# Fitting a helical minibinder to an extradiol dioxygenase

A methionine lies at the centre of this binding site, on a loop flanked by isoleucines and lysines. The target is a bacterial extradiol dioxygenase, and the binder is a helical protein of 67 residues. Every structure and binding outcome here is predicted by computation, and none has been measured.

Target sequence: MITGVHSLIYSTRPEKDRNFLLNILKLPNVDVGNGRLIFGLPPSEISIHSSTKNNIQEIYFMCEDINHFIKEMAKLKIMCSPIKDQGWGIISKLTLPGGGKISIYQPRHARPPQMKIKTSSKKKAVSKSKNSAIHKK

Starting binder: GFSWAEFDRLFERFYEAAQAGDEEGELRVAREILEKARAELAKSTEPFQRLALQNIIEQVEIYLAAQ

Co-folded model of the target and the binder:
Amino acid sequence: MITGVHSLIYSTRPEKDRNFLLNILKLPNVDVGNGRLIFGLPPSEISIHSSTKNNIQEIYFMCEDINHFIKEMAKLKIMCSPIKDQGWGIISKLTLPGGGKISIYQPRHARPPQMKIKTSSKKKAVSKSKNSAIHKK
Amino acid sequence: GFSWAEFDRLFERFYEAAQAGDEEGELRVAREILEKARAELAKSTEPFQRLALQNIIEQVEIYLAAQ
């Protein structure tokens, strides 16, 4: 079965956009060779919308407080578009340092439950893991 | 009357100046956005419109202070 999603953003200035994800959004990451970074994301979701065409996929970042996010971007000289209420969320657009645009919104819809992480047994003959003392789904 | 399309055009002019490295143009358009947002807020009575205009004013003020 599927275990995750790997999203792609194509950029004409990928080093600038990687730096934004790394140093401004401070996303966790791994170097898979010569400075090519794969970034981790907070919990994600997918929805299916009606369209006259197949094979359209879009990436929207989500935030808890769009006004706060926009103020933090402004401190870094990054302006976001006027906020708009789309019913399902309050949306803005951010221009990445590489020149591309990406949407960000504060959701006003219910969000799906997170997938539960199966916990392994912690019983060992001679050792005890601190992980077993904090057991949460 | 009030038009979000006018703000969208102003923000596009801001982004165009920024991408071109036109620092003077970028600042000029930022001040233009601020002036228009303040003028429209003074006339606005619709709650979400007021919130959006206040957000524009705040982010532009923060941007200008960071220059």
């Amino acid at each position: 079965m599927i275990t995750g999603v790997h999203s792609l953003i194509y950029s004409t200035r990928p080093e600038k956009d990687r730096n934004f994800l790394l140093n401004i959004l401070k996303l966790p990451n791994v170097d898979v060779g010569n400075g090519r970074l794969i970034f981790g994301l907070p919990p994600s979701e997918i929805s299916i919308h009606s369209s006259t065409k197949n094979n359209i996929q879009e990436i929207y970042f989500m935030c808890e407080d769009i006004n706060h996010f926009i103020k933090e971007m402004a401190k870094l000289k990054i302006m976001c578009s006027p906020i708009k209420d789309q019913g399902w969320g309050i949306i803005s657009k951010l221009t990445l340092p590489g020149g591309g645009k990406i949407s960000i919104y504060q959701p006003r819809h219910a969000r799906p439950p997170q997938m539960k992480i199966k916990t392994s047994s912690k019983k060992k003959a001679v050792s005890k893991s601190k992980n077993s003392a904090i057991h949460k789904k | 009357g009030f038009s979000w399309a006018e703000f969208d055009r102003l923000f596009e002019r801001f982004y165009e100046a920024a991408q071109a490295g036109d620092e003077e143009g970028e600042l000029r358009v930022a001040r233009e956005i601020l002036e228009k947002a303040r003028a429209e807020l003074a006339k606005s009575t619709e709650p979400f419109q007021r919130l959006a205009l206040q957000n524009i004013i705040e982010q532009v003020e923060i941007y200008l202070a960071a220059q």

The methionine is the target's M79, and its loop runs from K77 to D85. Beside it, a target helix presents N67, I70, K71, A74 and K75, while T95 and K101 lie on strands. The binder meets this surface with its first and third helices. Each mutant carries two swaps and is compared with the best design so far. Swaps always refer to the binder, and the residues they touch belong to the target.

## The rim of the interface

The first mutant combines E12K and Q67N. E12, in helix 1, forms a salt bridge with K101, and the terminal Q67 rests against K77. Predicted affinity after these swaps is reduced. The binder's N67 adds a hydrogen bond to K77, but K12 finds no steady partner. Replacing an attraction to K101 with a like charge is the probable cost.

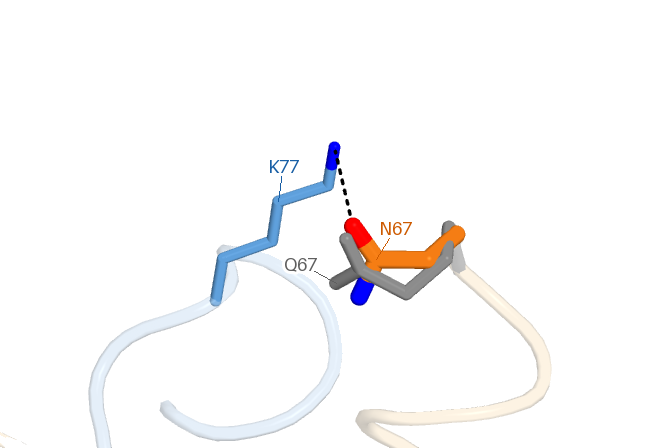
Q67N beside K77, with the old side chain gray, the new one orange and the target's residues blue, as in every close-up. Here and below, any dashes link polar atoms that lie close in one sampled model; some don't hold up in repeat predictions, and the text doesn't count them.

The binder is next changed in helix 3 by F48V and E58R. F48 lies across I83, K84, D85 and I90, and E58 forms a salt bridge with K71. What follows for predicted binding is severe impairment. V48 has no steady contact, R58 only grazes K71, and nearby L51 and A52 lose I83. Valine seems too short for its patch, and arginine brings positive charge to a lysine, so both may contribute.

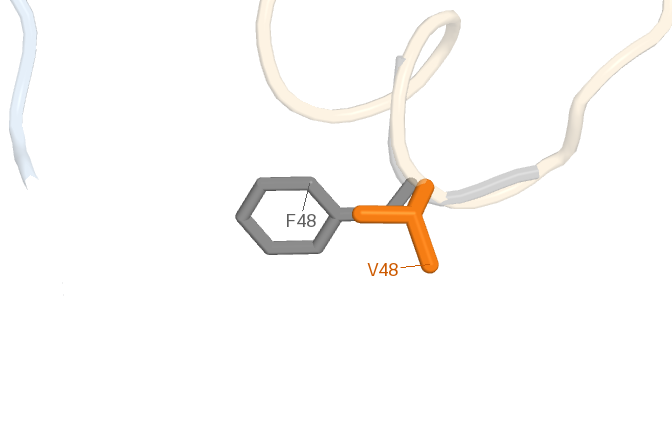
F48V, with the old binder laid onto the new pose and no target residue near enough to draw.

F14W and A52D alter residues that touch M79 and I83, respectively. In the prediction, the pair neither helps nor hurts binding. W14 keeps M79 and reaches T95, and D52 still meets I83. Elsewhere, W4 loses P82 and F48 loses part of its patch, so gains and losses may cancel. The starting design stays.

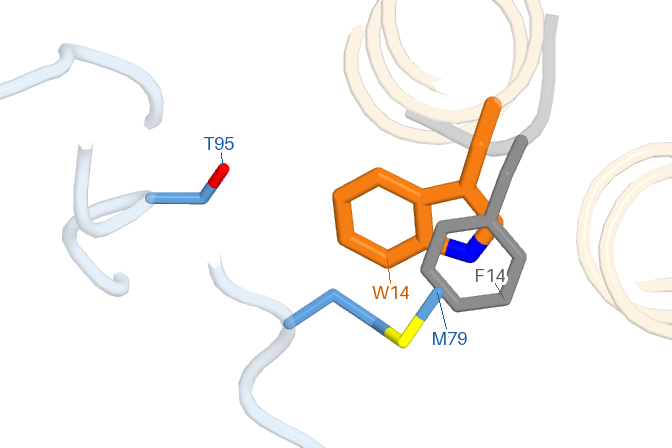
F14W with the target's M79 and T95.

## The target helix and the ends of the loop

N55L replaces a helix 3 asparagine that hydrogen-bonds to N67 and touches I70, while Q67D replaces the glutamine against K77. Incorporating them is predicted to boost affinity, and both are carried forward. L55 packs against N67, I70, K71 and I83, whereas D67 hardly reaches K77. A branched hydrocarbon between two isoleucines plausibly repays the lost hydrogen bond, although the swaps are not tested apart.

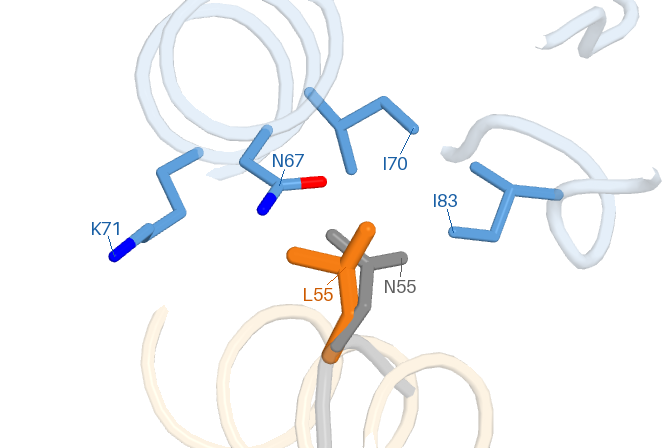
N55L among the target's N67, I70, K71 and I83.

W4R removes the tryptophan lying on P82. Its partner, A66M, enlarges a residue near the binder's end that touches K75 and K77 and hydrogen-bonds to K77 through its backbone. Predicted binding with this pair worsens sharply. The model cannot place the mutant reliably on the target, so contacts offer no explanation. Losing a ring against proline, or crowding the lysines, could be responsible.

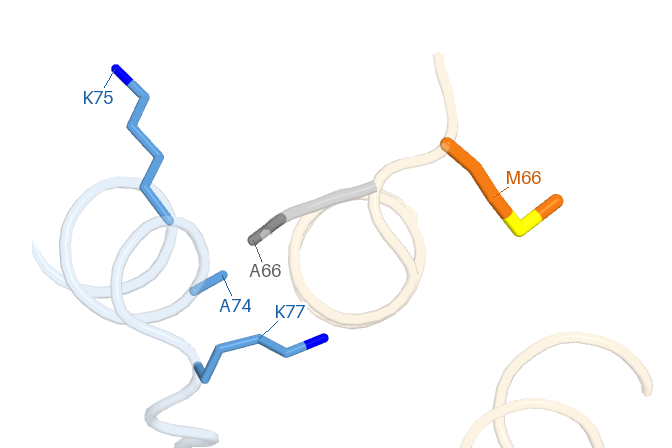
A66M near A74, K75 and K77, with the mutant laid onto the earlier design's pose.

F7L and L51E change two marginal residues: F7 grazes P82, and L51 grazes N67 and I83. Computed affinity after the swaps is improved, and both are kept. L7 has no steady contact, but E51 hydrogen-bonds to N67, and W4 extends onto K84. Glutamate can accept a hydrogen bond from an asparagine amide, which may suit this edge better than a loosely placed leucine.

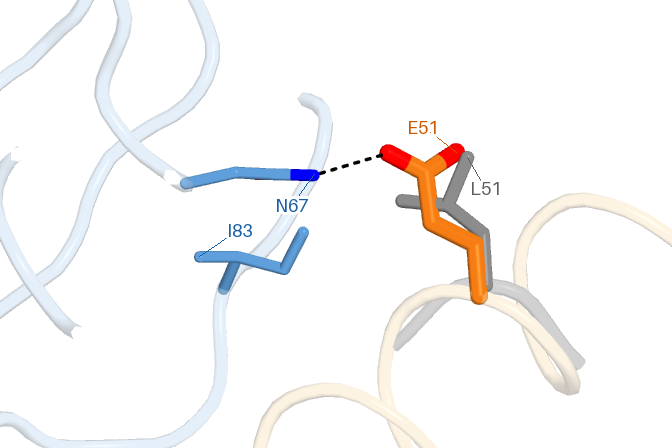
L51E with the target's N67 and I83.

## The strands beside the loop

Helix 1 is changed by F14H and Y15D. F14 touches M79, and Y15 now lies against G99, G100 and K101. The expected result is enhanced binding, and this mutant becomes the best design so far. H14 retains M79, while D15 hydrogen-bonds to T95 and forms a salt bridge with K101, which E12 gives up. A short carboxylate seems well matched to a neighbouring hydroxyl and amine, though histidine may share the credit.

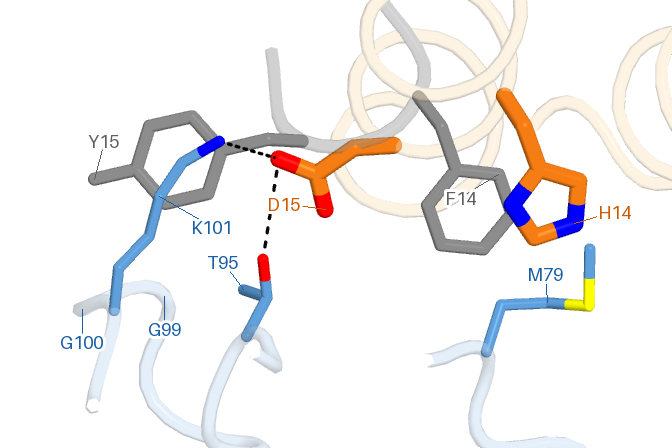
Y15D and F14H with M79, T95, G99, G100 and K101.

D15W removes that aspartate from T95 and K101, and A39E alters a helix 2 residue with no steady target contact. Evaluated by prediction, they neither help nor hurt binding. W15 packs on K101 and hydrogen-bonds to the G99 backbone, E12 recovers its salt bridge, and E39 stays clear of the target. One set of interactions apparently substitutes for another. Neither swap is kept.

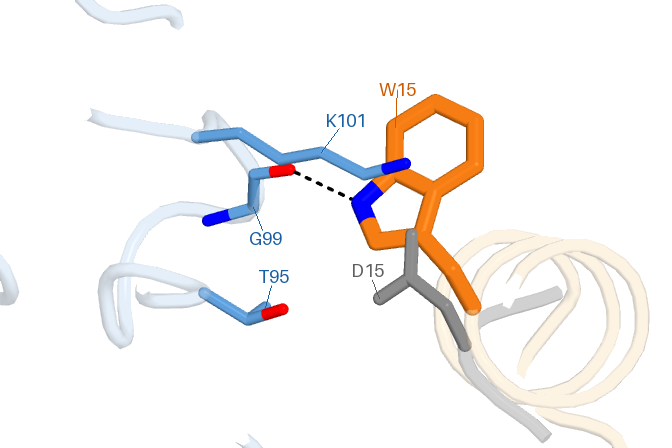
D15W with the target's T95, G99 and K101.

## The loop around M79

W4Y changes the ring on P82 and K84. Q59L replaces a helix 3 glutamine that touches I70, M79 and C80 and hydrogen-bonds to the C80 backbone. Incorporating these swaps reduces predicted affinity. Y4 keeps its partners and adds a hydrogen bond to the I83 backbone, while L59 retains I70 and M79 but loses C80. Leucine cannot satisfy a backbone polar group, which makes it the likelier cause.

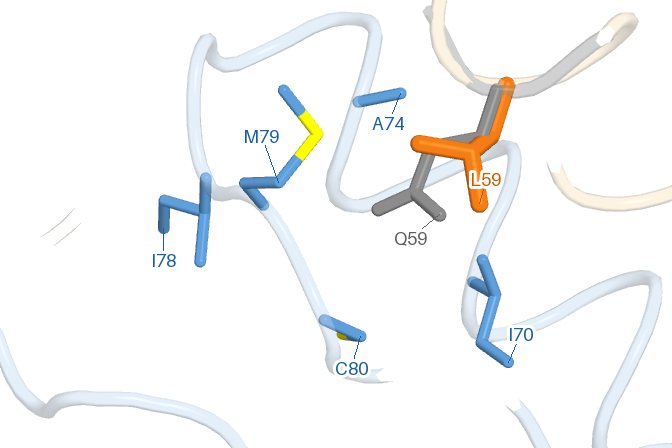
Q59L with I70, A74, I78, M79 and C80.

F48W enlarges the ring on I83, K84, D85 and I90. Y63W enlarges the one that packs on K77 and M79, at a position whose backbone hydrogen-bonds to K77. Modelled binding holds. W48 keeps most of its patch but loses I90, and W63 preserves its contacts and adds a hydrogen bond to the K77 backbone. Both positions seem to accept a larger aromatic without profiting, and the originals stay.

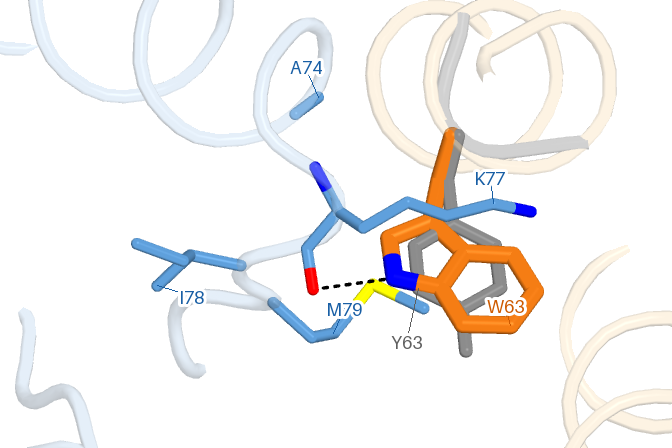
Y63W with A74, K77, I78 and M79.

F11W alters the helix 1 ring spanning M79, C80, S81 and P82, and I56L alters another residue on P82. Predicted affinity afterwards is essentially unchanged. W11 leaves P82, reaches K93, L94 and K101, and hydrogen-bonds to the M79 backbone. L56 still touches P82, but E51 loses its bond to N67. A wider reach need not mean a better fit, and the mutant is set aside.

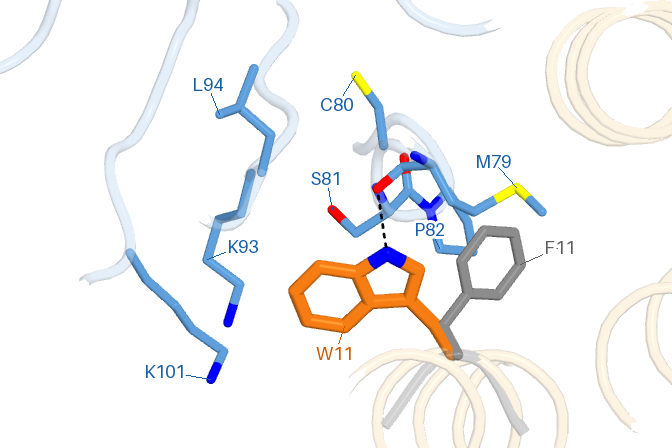
F11W with M79 through P82, K93, L94 and K101.

## The flanks of the loop

D15Y and L55N restore two starting residues, replacing the aspartate at T95 and K101 and the leucine against N67, I70, K71 and I83. What follows is a predicted impairment of binding. Y15 packs on the strands and hydrogen-bonds to the G99 backbone, and N55 regains its bond to N67 but loses K71 and I83. Since tryptophan is tolerated at 15, the lost leucine packing may matter more, though the effects are not separated.

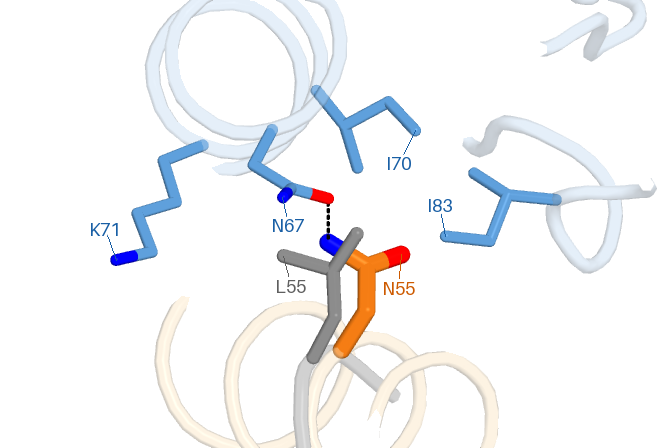
L55N with N67, I70, K71 and I83.

F48H and E58Y replace the ring on the I83 patch and the salt-bridge partner of K71. In the model, they hurt binding. H48 makes no steady contact, and Y58 lies against K71 without pairing with its charge. Histidine is aromatic, but probably too small and polar to serve as phenylalanine or tryptophan does here.

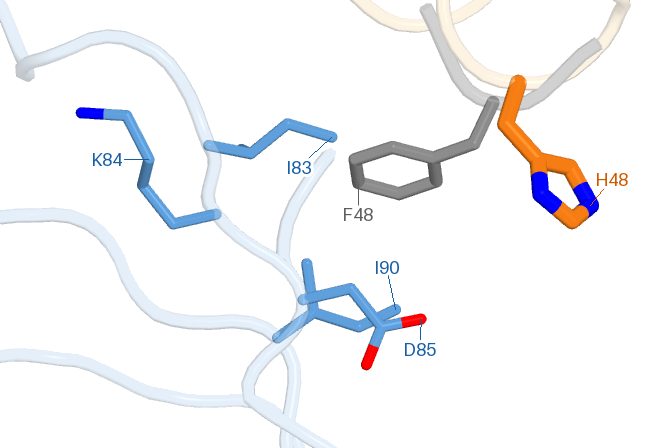
F48H with I83, K84, D85 and I90.

Near the end of helix 3, I62M changes a residue packed against K71, A74 and K75, and L64T changes one that only brushes K77. Incorporating them is not expected to alter affinity. M62 keeps only K71, T64 remains marginal, and Y63 gains I78. The contacts do not clearly explain why the reduced packing at 62 is tolerated. Neither swap is carried forward.

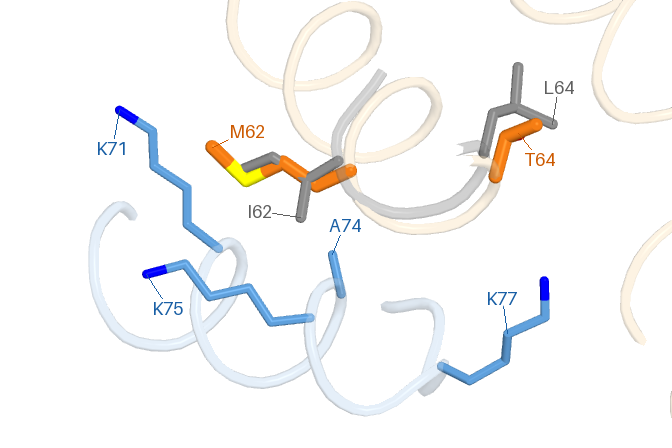
I62M and L64T with K71, A74, K75 and K77.

L55M replaces the leucine against N67, I70, K71 and I83, and Y63H replaces the tyrosine on K77 and M79. Predicted binding with these swaps worsens. M55 keeps N67 and I70 but, like asparagine, misses K71 and I83, suggesting that leucine's shape matters as well as its hydrophobicity. H63 keeps the tyrosine's partners, though its smaller ring may cover them less well.

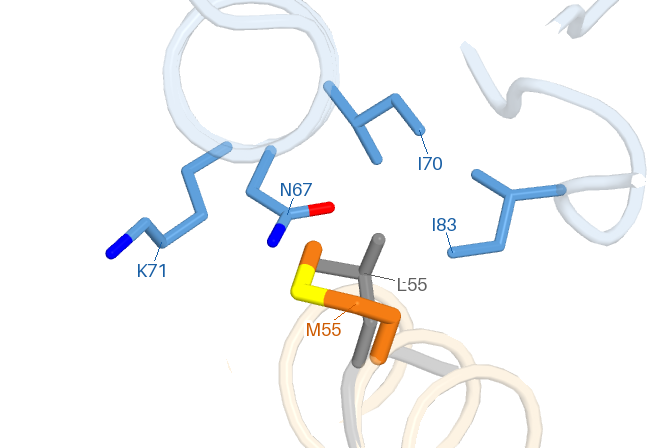
L55M with N67, I70, K71 and I83.

## Packing and charge across the site

E58K reverses the charge paired with K71, and Y63E removes the ring from K77 and M79. Computed affinity after these swaps is greatly reduced. K58 touches K71 without a salt bridge, while E63 loses M79 and the backbone bond to K77. As with arginine at 58, repulsion is a likely contributor, here compounded by the loss of aromatic cover for the methionine.

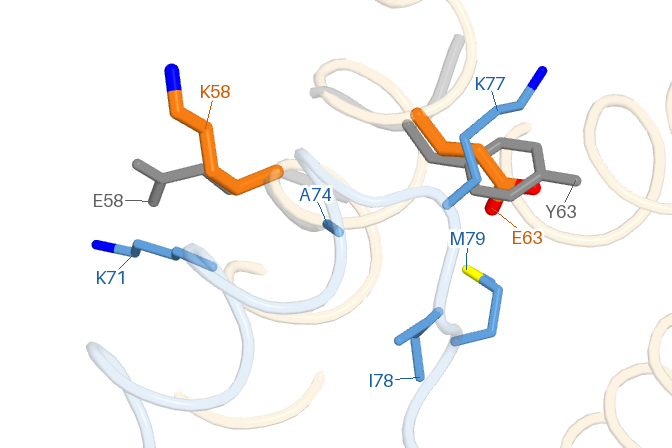
Y63E and E58K with K71, A74, K77, I78 and M79.

F48L replaces the ring on I83, K84, D85 and I90, and I62Y enlarges the residue on K71, A74 and K75. The predicted consequence is impaired binding. Y62 keeps all its partners, but L48 has no steady contact, and W4 loses P82 and K84. Leucine thus resembles valine and histidine at 48, suggesting that this patch needs a broad hydrophobic ring.

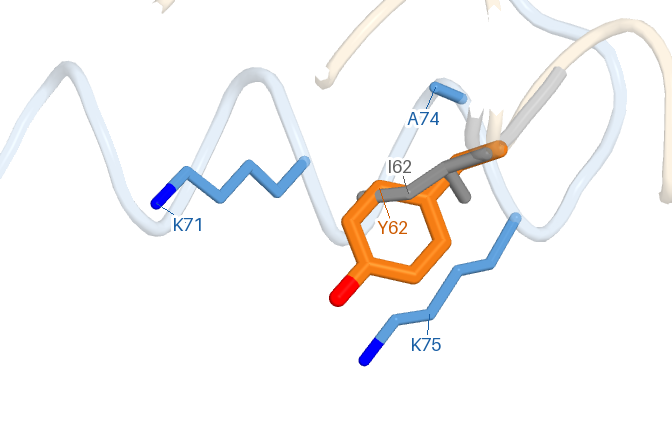
I62Y with K71, A74 and K75.

L27D changes a helix 2 residue that scarcely reaches K77, and A52W enlarges the alanine against I83. By prediction, the pair hurts binding. D27 gains a salt bridge with K77 and W52 still touches I83, but W4 loses P82 and K84, and F11 loses C80. Since the smaller aspartate is tolerated at 52, tryptophan's bulk may be displacing helix 1 from the loop.

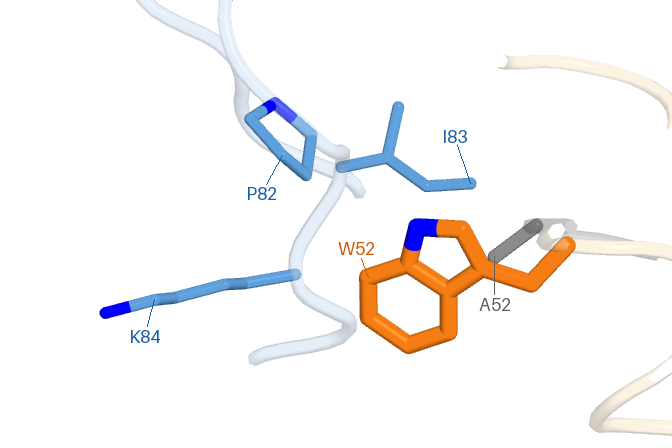
A52W with P82, I83 and K84.

F11L shrinks the residue spanning M79 through P82, and I62A shrinks the one against K71, A74 and K75. Incorporating them is predicted to reduce affinity. L11 loses C80, A62 only skims A74 and K75, and both W4 and D8 let go of K84. Thinner packing at either position could loosen the interface.

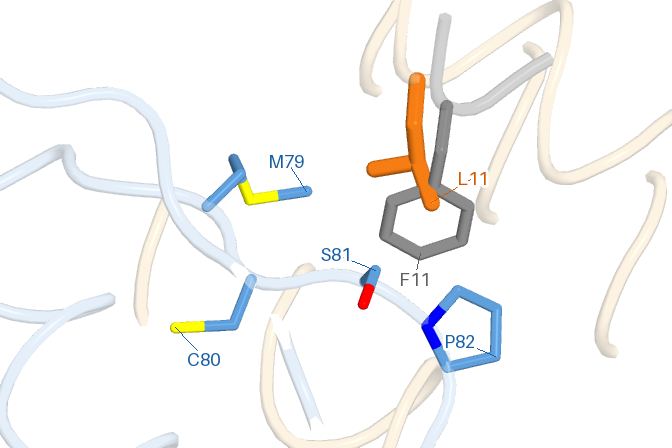
F11L with M79, C80, S81 and P82.

## What this target wants from a binder

The best design overall carries F7L, F14H, Y15D, L51E, N55L and Q67D. It is predicted to bind far better than the start, and its interface is modelled with confidence.

Final binder: GFSWAELDRLFERHDEAAQAGDEEGELRVAREILEKARAELAKSTEPFQREALQLIIEQVEIYLAAD

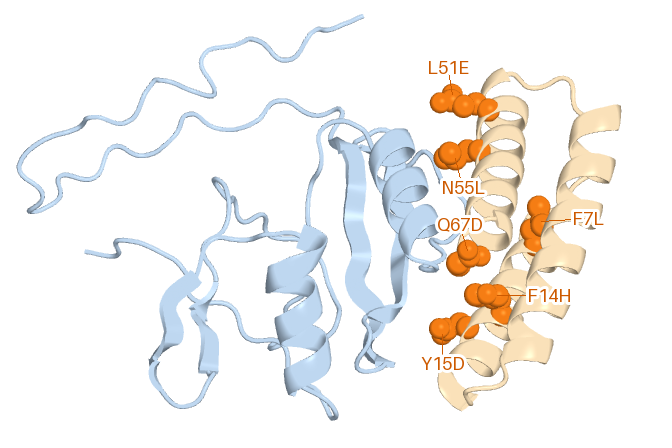
The final complex, with the target pale blue, the binder pale orange and side chains that differ from the start as orange spheres.

Because the swaps come in pairs, preferences at single positions are inferences. The predictions favor large aromatics along the target's loop: W4 on P82, F11 across M79 through P82, F48 on the I83 patch and Y63 on K77 and M79. Tryptophan is tolerated at 11, 48 and 63, whereas every mutant with a smaller residue there fares worse. Leucine suits 55, between I70 and I83, and glutamine suits 59, where it bonds to the C80 backbone. Position 62 appears to need more than alanine, and 52 less bulk than tryptophan.

Around this core, the predictions favor acidic residues: D8 facing K84, D15 facing T95 and K101, E51 facing N67 and E58 facing K71. Position 15 is adaptable, whereas every mutant that replaces E58 is predicted to bind worse. Above all, the predictions argue against placing positive charge opposite the target's lysines or stripping the aromatic rings from its loop.